Designing a minibinder against an FMN-binding protein

The target is an FMN-binding protein from Cellvibrionales.

Target sequence: MVQSFGEQPPKPTMLWLNGEQREQASKILDRRFGGFRVRYWQQDDRTAWVMDEIGKELPITIGIVVADTGIEKVEILEYRESRGGEVKYPFFTSQFSGARLDEEKSSQKLDTDIDGISGATLSVRAVKKVATLALFFHHQISQPKSDDAQTAQTGH

Starting binder sequence: NLIKEFSNYPPDLLEFVKEEKDPRYVAFNLKQGIEATEDFKEEVKESVKKMSKKEREKVEKGIKDFLKILKELLPEYEKKIAQ

This is the structural model for those sequences.
């Protein structure tokens, strides 16, 4: 992840999630998202996300760089299983470049078809889900919050 | 506000722990929940000091009780994965 932001990355920041955001994250992952916050790095219009997702049996550590125009980079930071490690290679990871959320599918899918890898179906699925989730989180930073936020009552 | 949003998080996570059959996902979410709750505790530390004593004690007890539950559950599910 440091390579995406050069040799001196910005300080990490936290995105604190409300119930709707956690519910949407769970829908994207097709499992319960158990976090209440996500760490990210931001520079200019780009964010970087590092998240773990279980492939077949063990977590895959995945880095995603997102810009307002879509995904810029997918990088597998740690792969822990004996099979399925082909998700690390550019023929797979480069397919994500430019991908955005597919708003016609409730922002639960990428708008780009990602060709899978025979024998690595679960690892491919994990990377796709995390990439989609990073896009969703990026949009939460860029979009105004709901009008019902308590800040409307702060009084100054 | 962050503290208000936190009140919804524990019942959501505990319901998932009850319903999920794969202990790997349960343990994964328990670990994420512990880390997030400890970060939440630190994030609100100064805000909580400015609350009334009654409100502060309620928030601090809620955090403490939830962490205790998660930390007791996590090793039980880790054992199931090892089997």
């Amino acid at each position: 992840m440091v390579q995406s932001f050069g040799e001196q990355p910005p300080k990490p920041t936290m995105l604190w999630l409300n119930g709707e955001q956690r519910e949407q994250a769970s829908k994207i992952l097709d499992r319960r998202f158990g976090g209440f916050r996500v760490r990210y790095w931001q520079q200019d219009d780009r964010t970087a996300w590092v998240m773990d997702e279980i492939g077949k049996e063990l977590p895959i550590t995945i880095g995603i760089v997102v810009a307002d125009t879509g995904i810029e980079k997918v990088e597998i930071l740690e792969y822990r299983e004996s099979r399925g490690g082909e998700v690390k290679y550019p023929f797979f990871t480069s397919q994500f470049s430019g991908a955005r959320l597919d708003e016609e599918k409730s922002s639960q899918k990428l708008d780009t078809d990602i060709d899978g890898i025979s024998g690595a179906t679960l690892s491919v699925r994990a990377v796709k889900k995390v990439a989609t989730l990073a896009l969703f989180f990026h949009h939460q930073i860029s979009q105004p919050k709901s009008d019902d936020a308590q800040t409307a009552q702060t009084g100054h | 506000n962050l503290i208000k949003e936190f009140s919804n998080y524990p019942p959501d996570l505990l319901e998932f722990v009850k319903e999920e059959k794969d202990p790997r996902y349960v343990a994964f979410n328990l670990k994420q929940g512990i880390e997030a709750t400890e970060d939440f505790k630190e994030e609100v530390k100064e805000s909580v000091k400015k609350m009334s004593k009654k409100e502060r004690e309620k928030v601090e007890k809620g955090i403490k009780d939830f962490l205790k539950i998660l930390k007791e559950l996590l090793p039980e599910y880790e054992k199931k994965i090892a089997q």

All structures and binding effects described here are computed by a structure prediction model, not measured in a laboratory.

What does N1S/D39Y do to the starting binder?

Prediction: Computed binding goes down sharply. Binder Asn1 has no stable contact, while Asp39, on helix 2, rests against target Trp16 and forms a salt bridge with target Arg37. Tyrosine is bulkier and lacks the negative charge, which makes D39Y the likelier cause, though the pair is not separated. The starting binder remains the parent sequence, the one on which further changes are made.

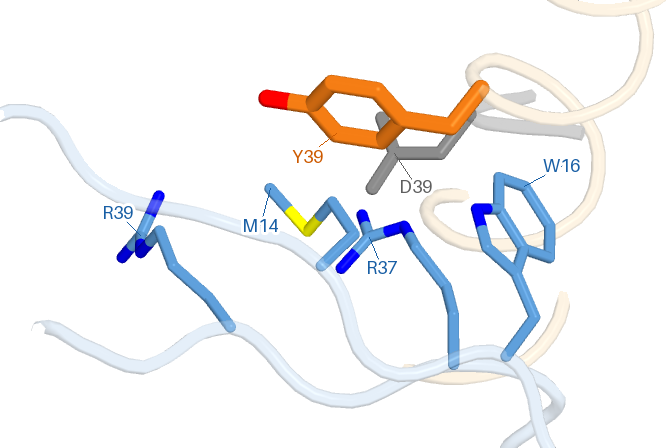
D39Y near target Trp16 and Arg37, with the old side chain in gray, the new one in orange and target residues in blue. Dashes in these pictures mark polar contacts in a single prediction; a bond that most other predictions lack is treated as absent in the text.

How does F40M fare?

Prediction: The design is far less likely to bind, by the model. Binder Phe40, on helix 2, lies against target Trp16 and Phe36. With methionine there, the model cannot place the binder reliably. Both residues are hydrophobic, so this aromatic patch may need the flat, rigid shape of a ring.

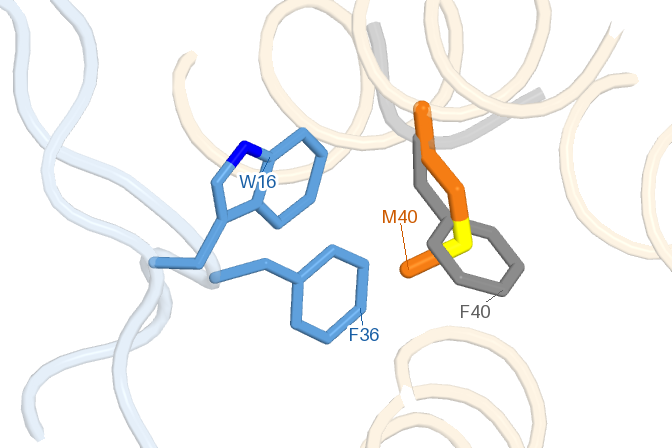
F40M beside target Trp16 and Phe36.

What about F16D/R24Y?

Prediction: The pair is expected to hurt badly. In the parent sequence, Phe16 on helix 1 leans on target Arg32, and Arg24 on helix 2 touches target Glu57 and hydrogen bonds to the backbone of target Lys56. An aspartate could in principle pair with the target's arginine, but no credible complex emerges, and either change could be responsible.

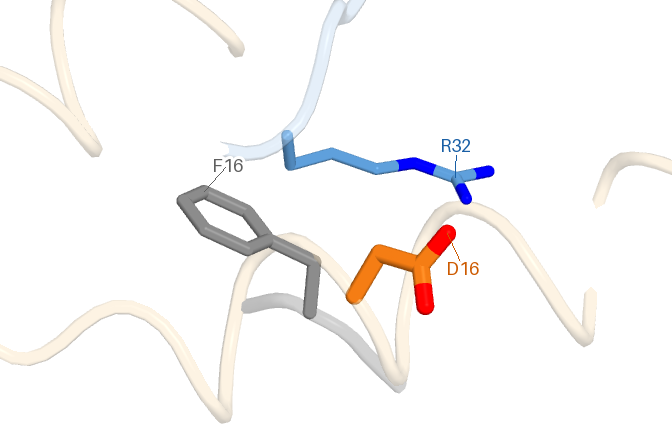
F16D near target Arg32, overlaid on the parent sequence's pose.

What happens with Y9F/D12N?

Prediction: Computed binding falls steeply. On binder helix 1, Tyr9 covers target Gly34, Gly35 and Phe36 and hydrogen bonds to the Gly34 backbone, while Asp12 forms salt bridges with target Arg22 and Arg32. Both changes roughly preserve shape, so the missing hydroxyl, the missing charge or both probably account for the drop.

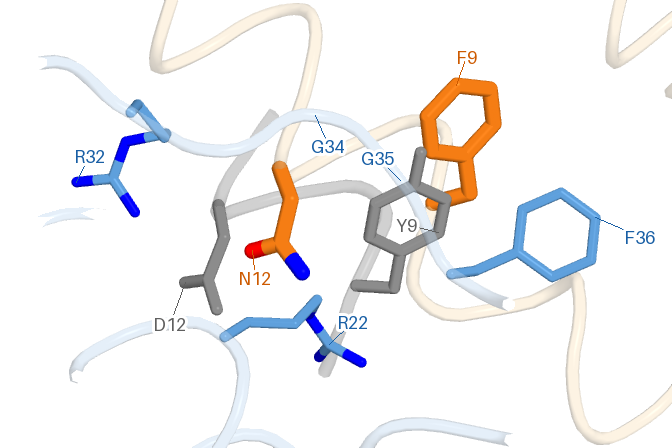
Y9F/D12N with target Arg22, Arg32 and Gly34 to Phe36.

How does the model respond to E5Y/F6R?

Prediction: It finds this design much less likely to bind. Binder Glu5 and Phe6, on helix 1, both contact target Phe36, and Glu5 also reaches target Asn18. Putting a charged arginine in place of a nonpolar ring may spoil that packing, although the new tyrosine could contribute too.

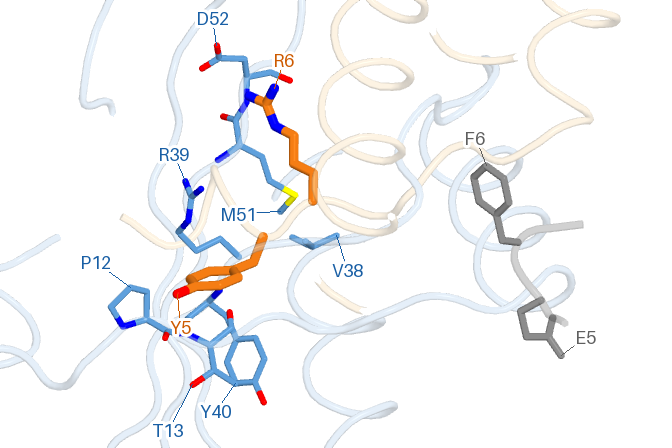
E5Y/F6R overlaid on the parent sequence's pose, with target residues including Val38, Arg39 and Tyr40.

Where does Y9M/D39H lead?

Prediction: Computed binding goes far down. Methionine lacks the ring and hydroxyl that binder Tyr9 presents to the target's Gly34 loop, and histidine lacks the negative charge that binder Asp39 offers target Arg37. Weakening both helices' contacts at once may be why no dependable pose appears.

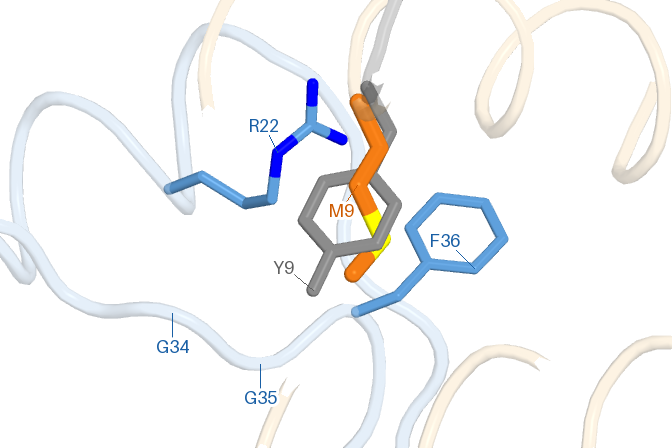
Y9M superimposed on the parent sequence's pose, near target Arg22 and Gly34 to Phe36.

What is the effect of E15G/A36D?

Prediction: The pair is expected to help. Binder position 15, on helix 1, has no lasting target contact before or after. On helix 2, Ala36 simply touches target Arg37, whereas Asp36 forms a salt bridge with it, sits against target Phe36 and Arg37, and hydrogen bonds to both backbones. A short acid seems well suited to a spot offering both positive charge and exposed backbone, though a role for Gly15 cannot be excluded. Elsewhere, binder Glu5 gains a salt bridge to target Arg22, and binder Tyr9 loses its hydrogen bond to target Gly34. This design becomes the parent sequence.

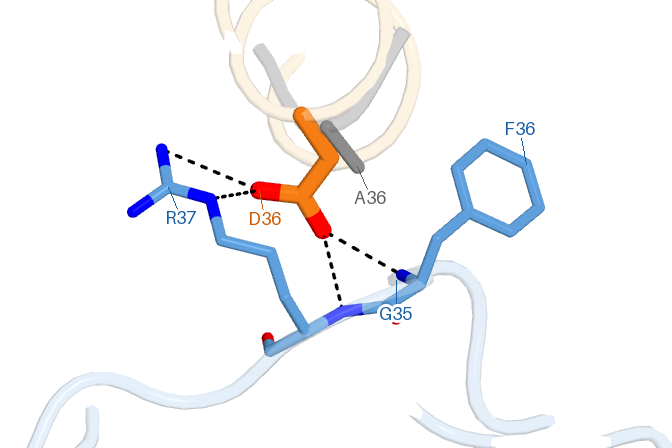
A36D beside target Gly35, Phe36 and Arg37.

What follows from Y25W/F40M?

Prediction: Binding is far less likely, by the model. Binder Tyr25, on helix 2, fits against target Arg31 and Ile54, and binder Phe40 against target Trp16. F40M alone is already very damaging in the starting binder, so this result says little about whether tryptophan fits at position 25.

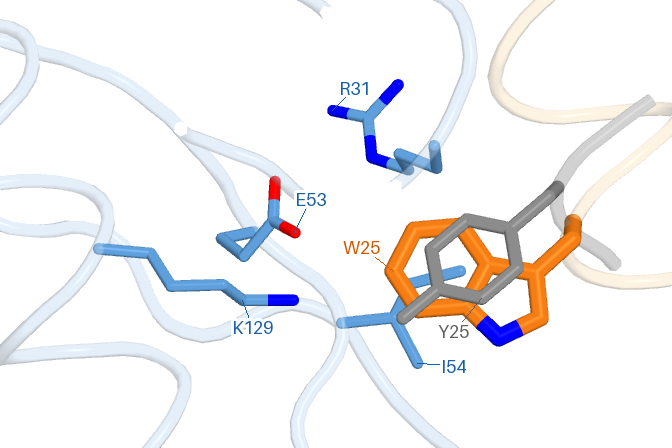
Y25W with target Arg31, Glu53 and Ile54.

How does Q32D/E35L turn out?

Prediction: It is expected to hurt severely. On binder helix 2, Gln32 lies over target Gly34 and Gly35, and Glu35 only grazes target Arg37. Aspartate may be too short or unsuitably charged for the glycine loop, and leucine removes an acid near an arginine. Without a trustworthy pose, both explanations are tentative.

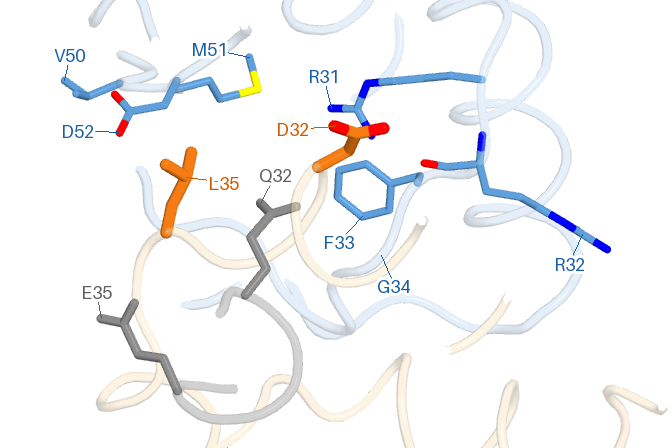
Q32D/E35L overlaid on the parent sequence's pose, with target Arg31 to Gly34 and Asp52.

What does D36S/D39S do?

Prediction: Computed binding goes down. Both binder aspartates form salt bridges with target Arg37. Ser36 keeps the contact and backbone hydrogen bond with target Phe36, and Ser39 hydrogen bonds to target Arg37, but both salt bridges vanish. Neutral hydrogen bonds appear to be an incomplete substitute for charge here.

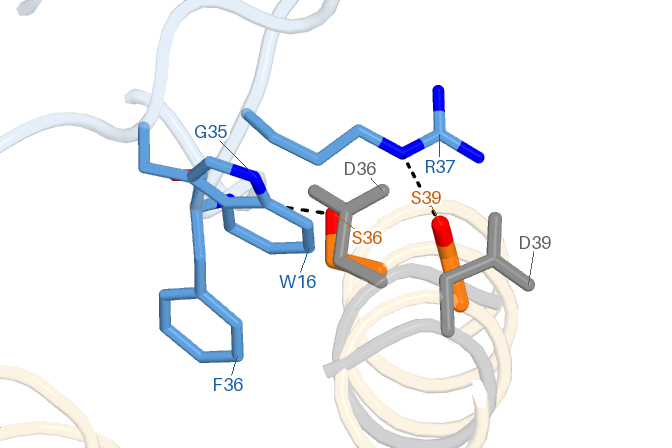
D36S/D39S near target Trp16, Phe36 and Arg37.

And E19D/E43D?

Prediction: Computed binding stays about level. Binder Asp19, on helix 1, keeps the salt bridge to target Arg32, and binder Asp43, on helix 2, still meets target Trp16. A few other contacts rearrange, but the shorter acids seem to do much the same jobs. The changes are not carried forward.

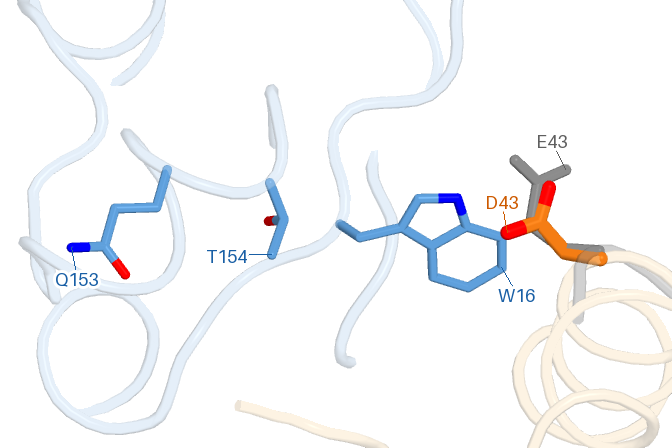
E43D with target Trp16, Gln153 and Thr154.

What comes of F28Y/F66Y?

Prediction: The design is much less likely to bind, by the model. Binder Phe28, on helix 2, nestles among target Arg31, Asp52, Ile54 and Pro59, and binder Phe66, on helix 3, touches target Phe36. Each change adds only a hydroxyl, so at least one site may lack the room or the hydrogen bond partner for it.

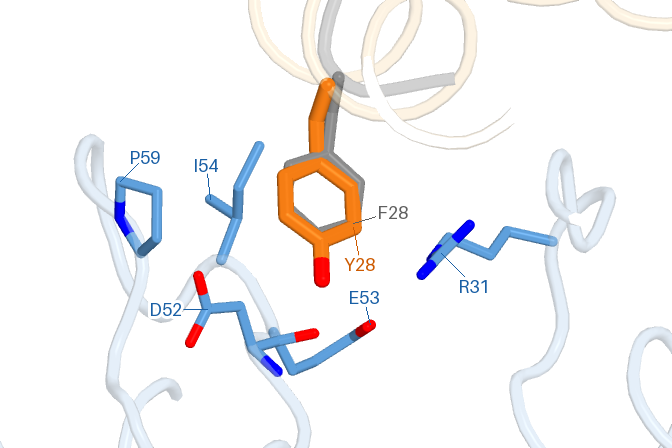
F28Y superimposed on the parent sequence's pose, among target Arg31, Asp52, Ile54 and Pro59.

How does R24N/E43K fare?

Prediction: Computed binding goes up. The new helix 2 residues keep the old partners, Asn24 against target Glu57 and Lys43 against target Trp16, so the local contacts do not explain the gain. The binder does shift: its Tyr9 regains the hydrogen bond to target Gly34 and reaches target Arg22, while its Glu5 trades the Arg22 salt bridge for contact with target Asn18. Neither change can be credited alone, and both enter the parent sequence.

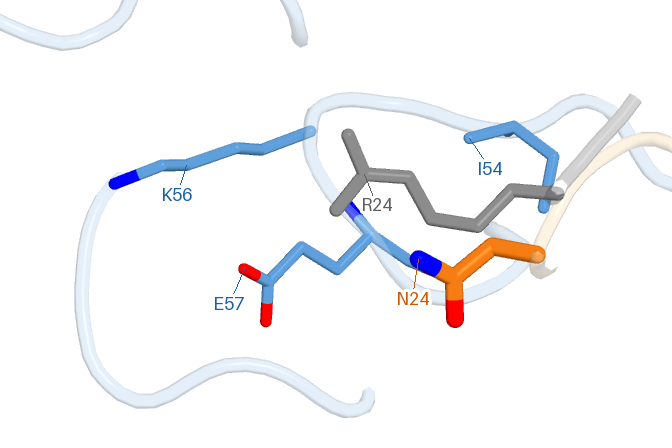
R24N near target Ile54, Lys56 and Glu57.

What happens with Y25E?

Prediction: The change is expected to hurt. Binder Tyr25 contacts target Arg31 and Ile54 and hydrogen bonds to the backbone of target Arg32. Glutamate keeps only the Arg31 contact, and the binder moves, taking its Leu2 off target Trp16. An acid near an arginine looks attractive, but it apparently cannot replace a ring that also covers a hydrophobic neighbor.

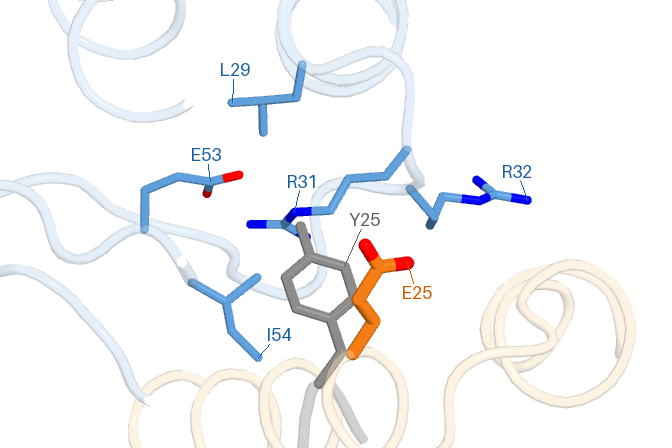
Y25E with target Arg31, Arg32 and Ile54.

What about Y9V/D39Y?

Prediction: Computed binding drops a long way. Binder Tyr9 now spans target Arg22 and Gly34 to Phe36, a surface that valine is probably too small to cover. Tyrosine at binder position 39 again removes a charge partner for target Arg37. The result echoes earlier designs at these positions without showing which matters more.

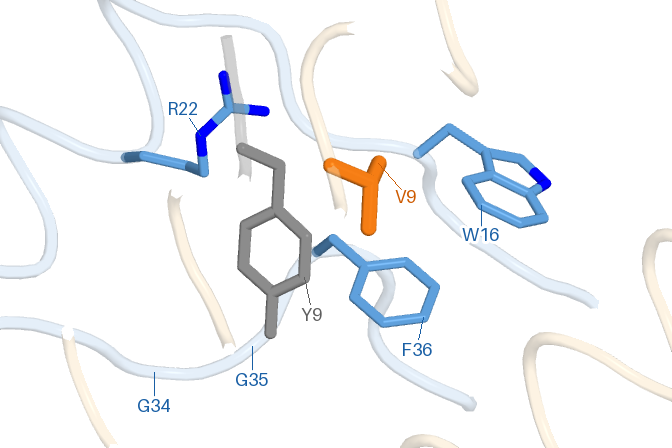
Y9V near target Trp16, Arg22 and Gly34 to Phe36.

What is the effect of E19K?

Prediction: The design is about as likely to bind as before, by the model. Binder Glu19 forms a salt bridge with target Arg32, while Lys19 finds no regular partner. The bridge from binder Glu35 to target Arg37 also disappears, suggesting that neither adds much. The parent sequence keeps Glu19.

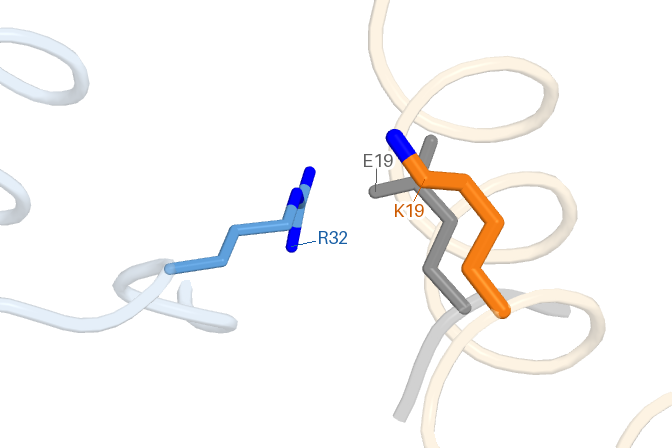
E19K beside target Arg32.

Where does L2D/E20L lead?

Prediction: The pair is expected to hurt greatly. Binder Leu2, on helix 1, tucks against target Trp16 and Phe36, whereas Glu20, in a binder loop, has no consistent contact. A carboxylate against two aromatic rings is the more obvious liability, though leucine could also disturb the loop.

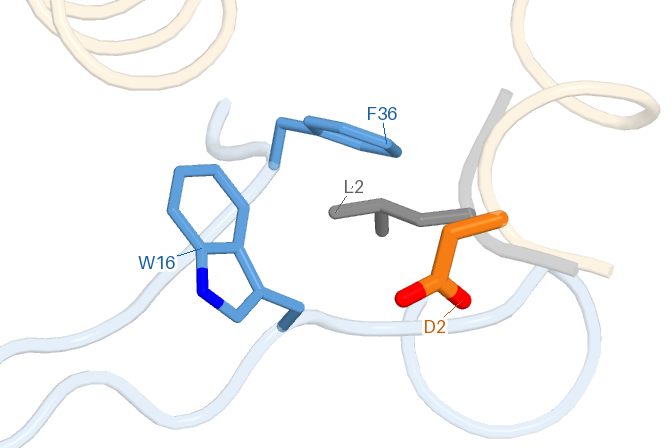
L2D overlaid on the parent sequence's pose, beside target Trp16 and Phe36.

How does Q32R/D36A turn out?

Prediction: Computed binding goes down heavily. Binder Gln32 touches target Gly35, and the complex is too uncertain to show what arginine does in its place. Alanine at binder position 36 removes the carboxylate that pairs with target Arg37 and can hydrogen bond to the nearby backbone, a plausible source of the loss.

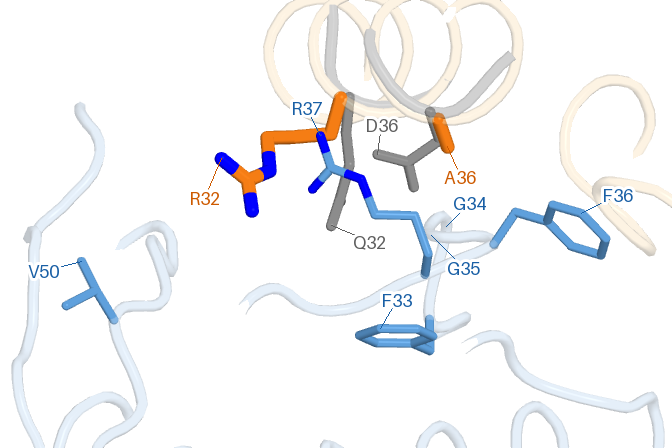
Q32R/D36A with target Phe33 to Arg37.

What does Q32R do alone?

Prediction: The design is more likely to bind, by the model. Where binder Gln32 touches only target Gly35, the longer arginine lies along target Phe33, Gly34 and Gly35 and hydrogen bonds to the backbone of target Asp52. Binder Asp22 gains a salt bridge to target Arg31, and binder Asn24 a hydrogen bond to the backbone of target Glu57, while binder Glu19 and Glu35 lose their salt bridges. The change is kept, and the comparison points to D36A as the damaging half of the previous design.

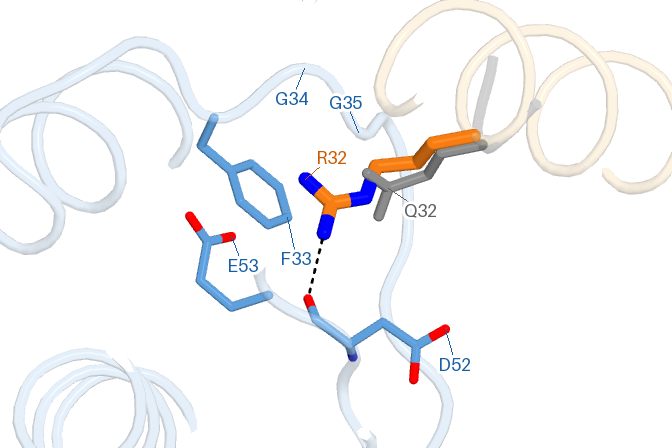
Q32R with target Phe33, Gly34, Gly35 and Asp52.

This design is the best overall. It carries E15G/R24N/Q32R/A36D/E43K, its interface is predicted with confidence, and its computed binding is far above that of the starting binder.

Final binder sequence: NLIKEFSNYPPDLLGFVKEEKDPNYVAFNLKRGIEDTEDFKEKVKESVKKMSKKEREKVEKGIKDFLKILKELLPEYEKKIAQ

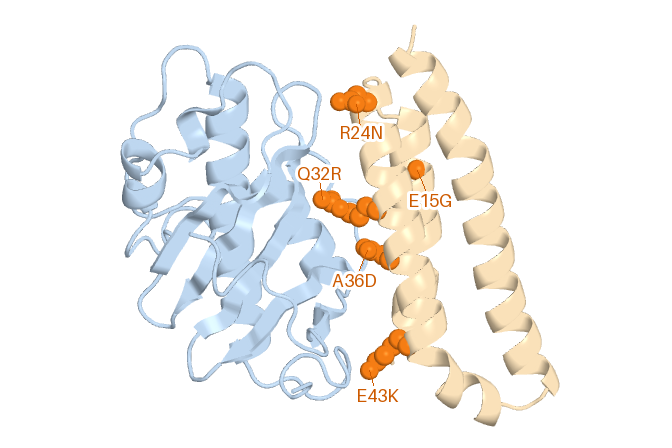
The final complex, with the target in pale blue, the binder in pale orange and side chains that differ from the start as orange spheres.

The predictions favor a binder whose first two helices cover the target's stretch from Arg31 to Arg37. The clearest preferences are for aspartate at binder position 36, engaging target Arg37 and the adjoining backbone, and arginine at binder position 32, long enough to follow the glycine loop and reach the backbone of target Asp52. Binder Asp39 and Asp12 also pair with target arginines and look worth keeping, although they are only ever changed alongside other residues.

Around these polar contacts, the model favors rings and hydrophobic side chains. Binder Leu2, Phe6 and Phe40 cover the target's Trp16 and Phe36 patch, Tyr9 lies over the target's glycine loop, Phe16 meets target Arg32, and Tyr25 and Phe28 cover target Ile54. Single changes support Phe40 and Tyr25, while the evidence for the others comes from pairs. Binder Asn24 and Lys43 are favored together, and position 19 accepts either charge.

The predictions argue against neutralizing the binder's aspartates facing target Arg37, replacing its interface rings with flexible or charged side chains, and putting charge on the hydrophobic positions facing target Trp16 and Phe36. Even a change as mild as phenylalanine to methionine can carry a large predicted cost on this surface.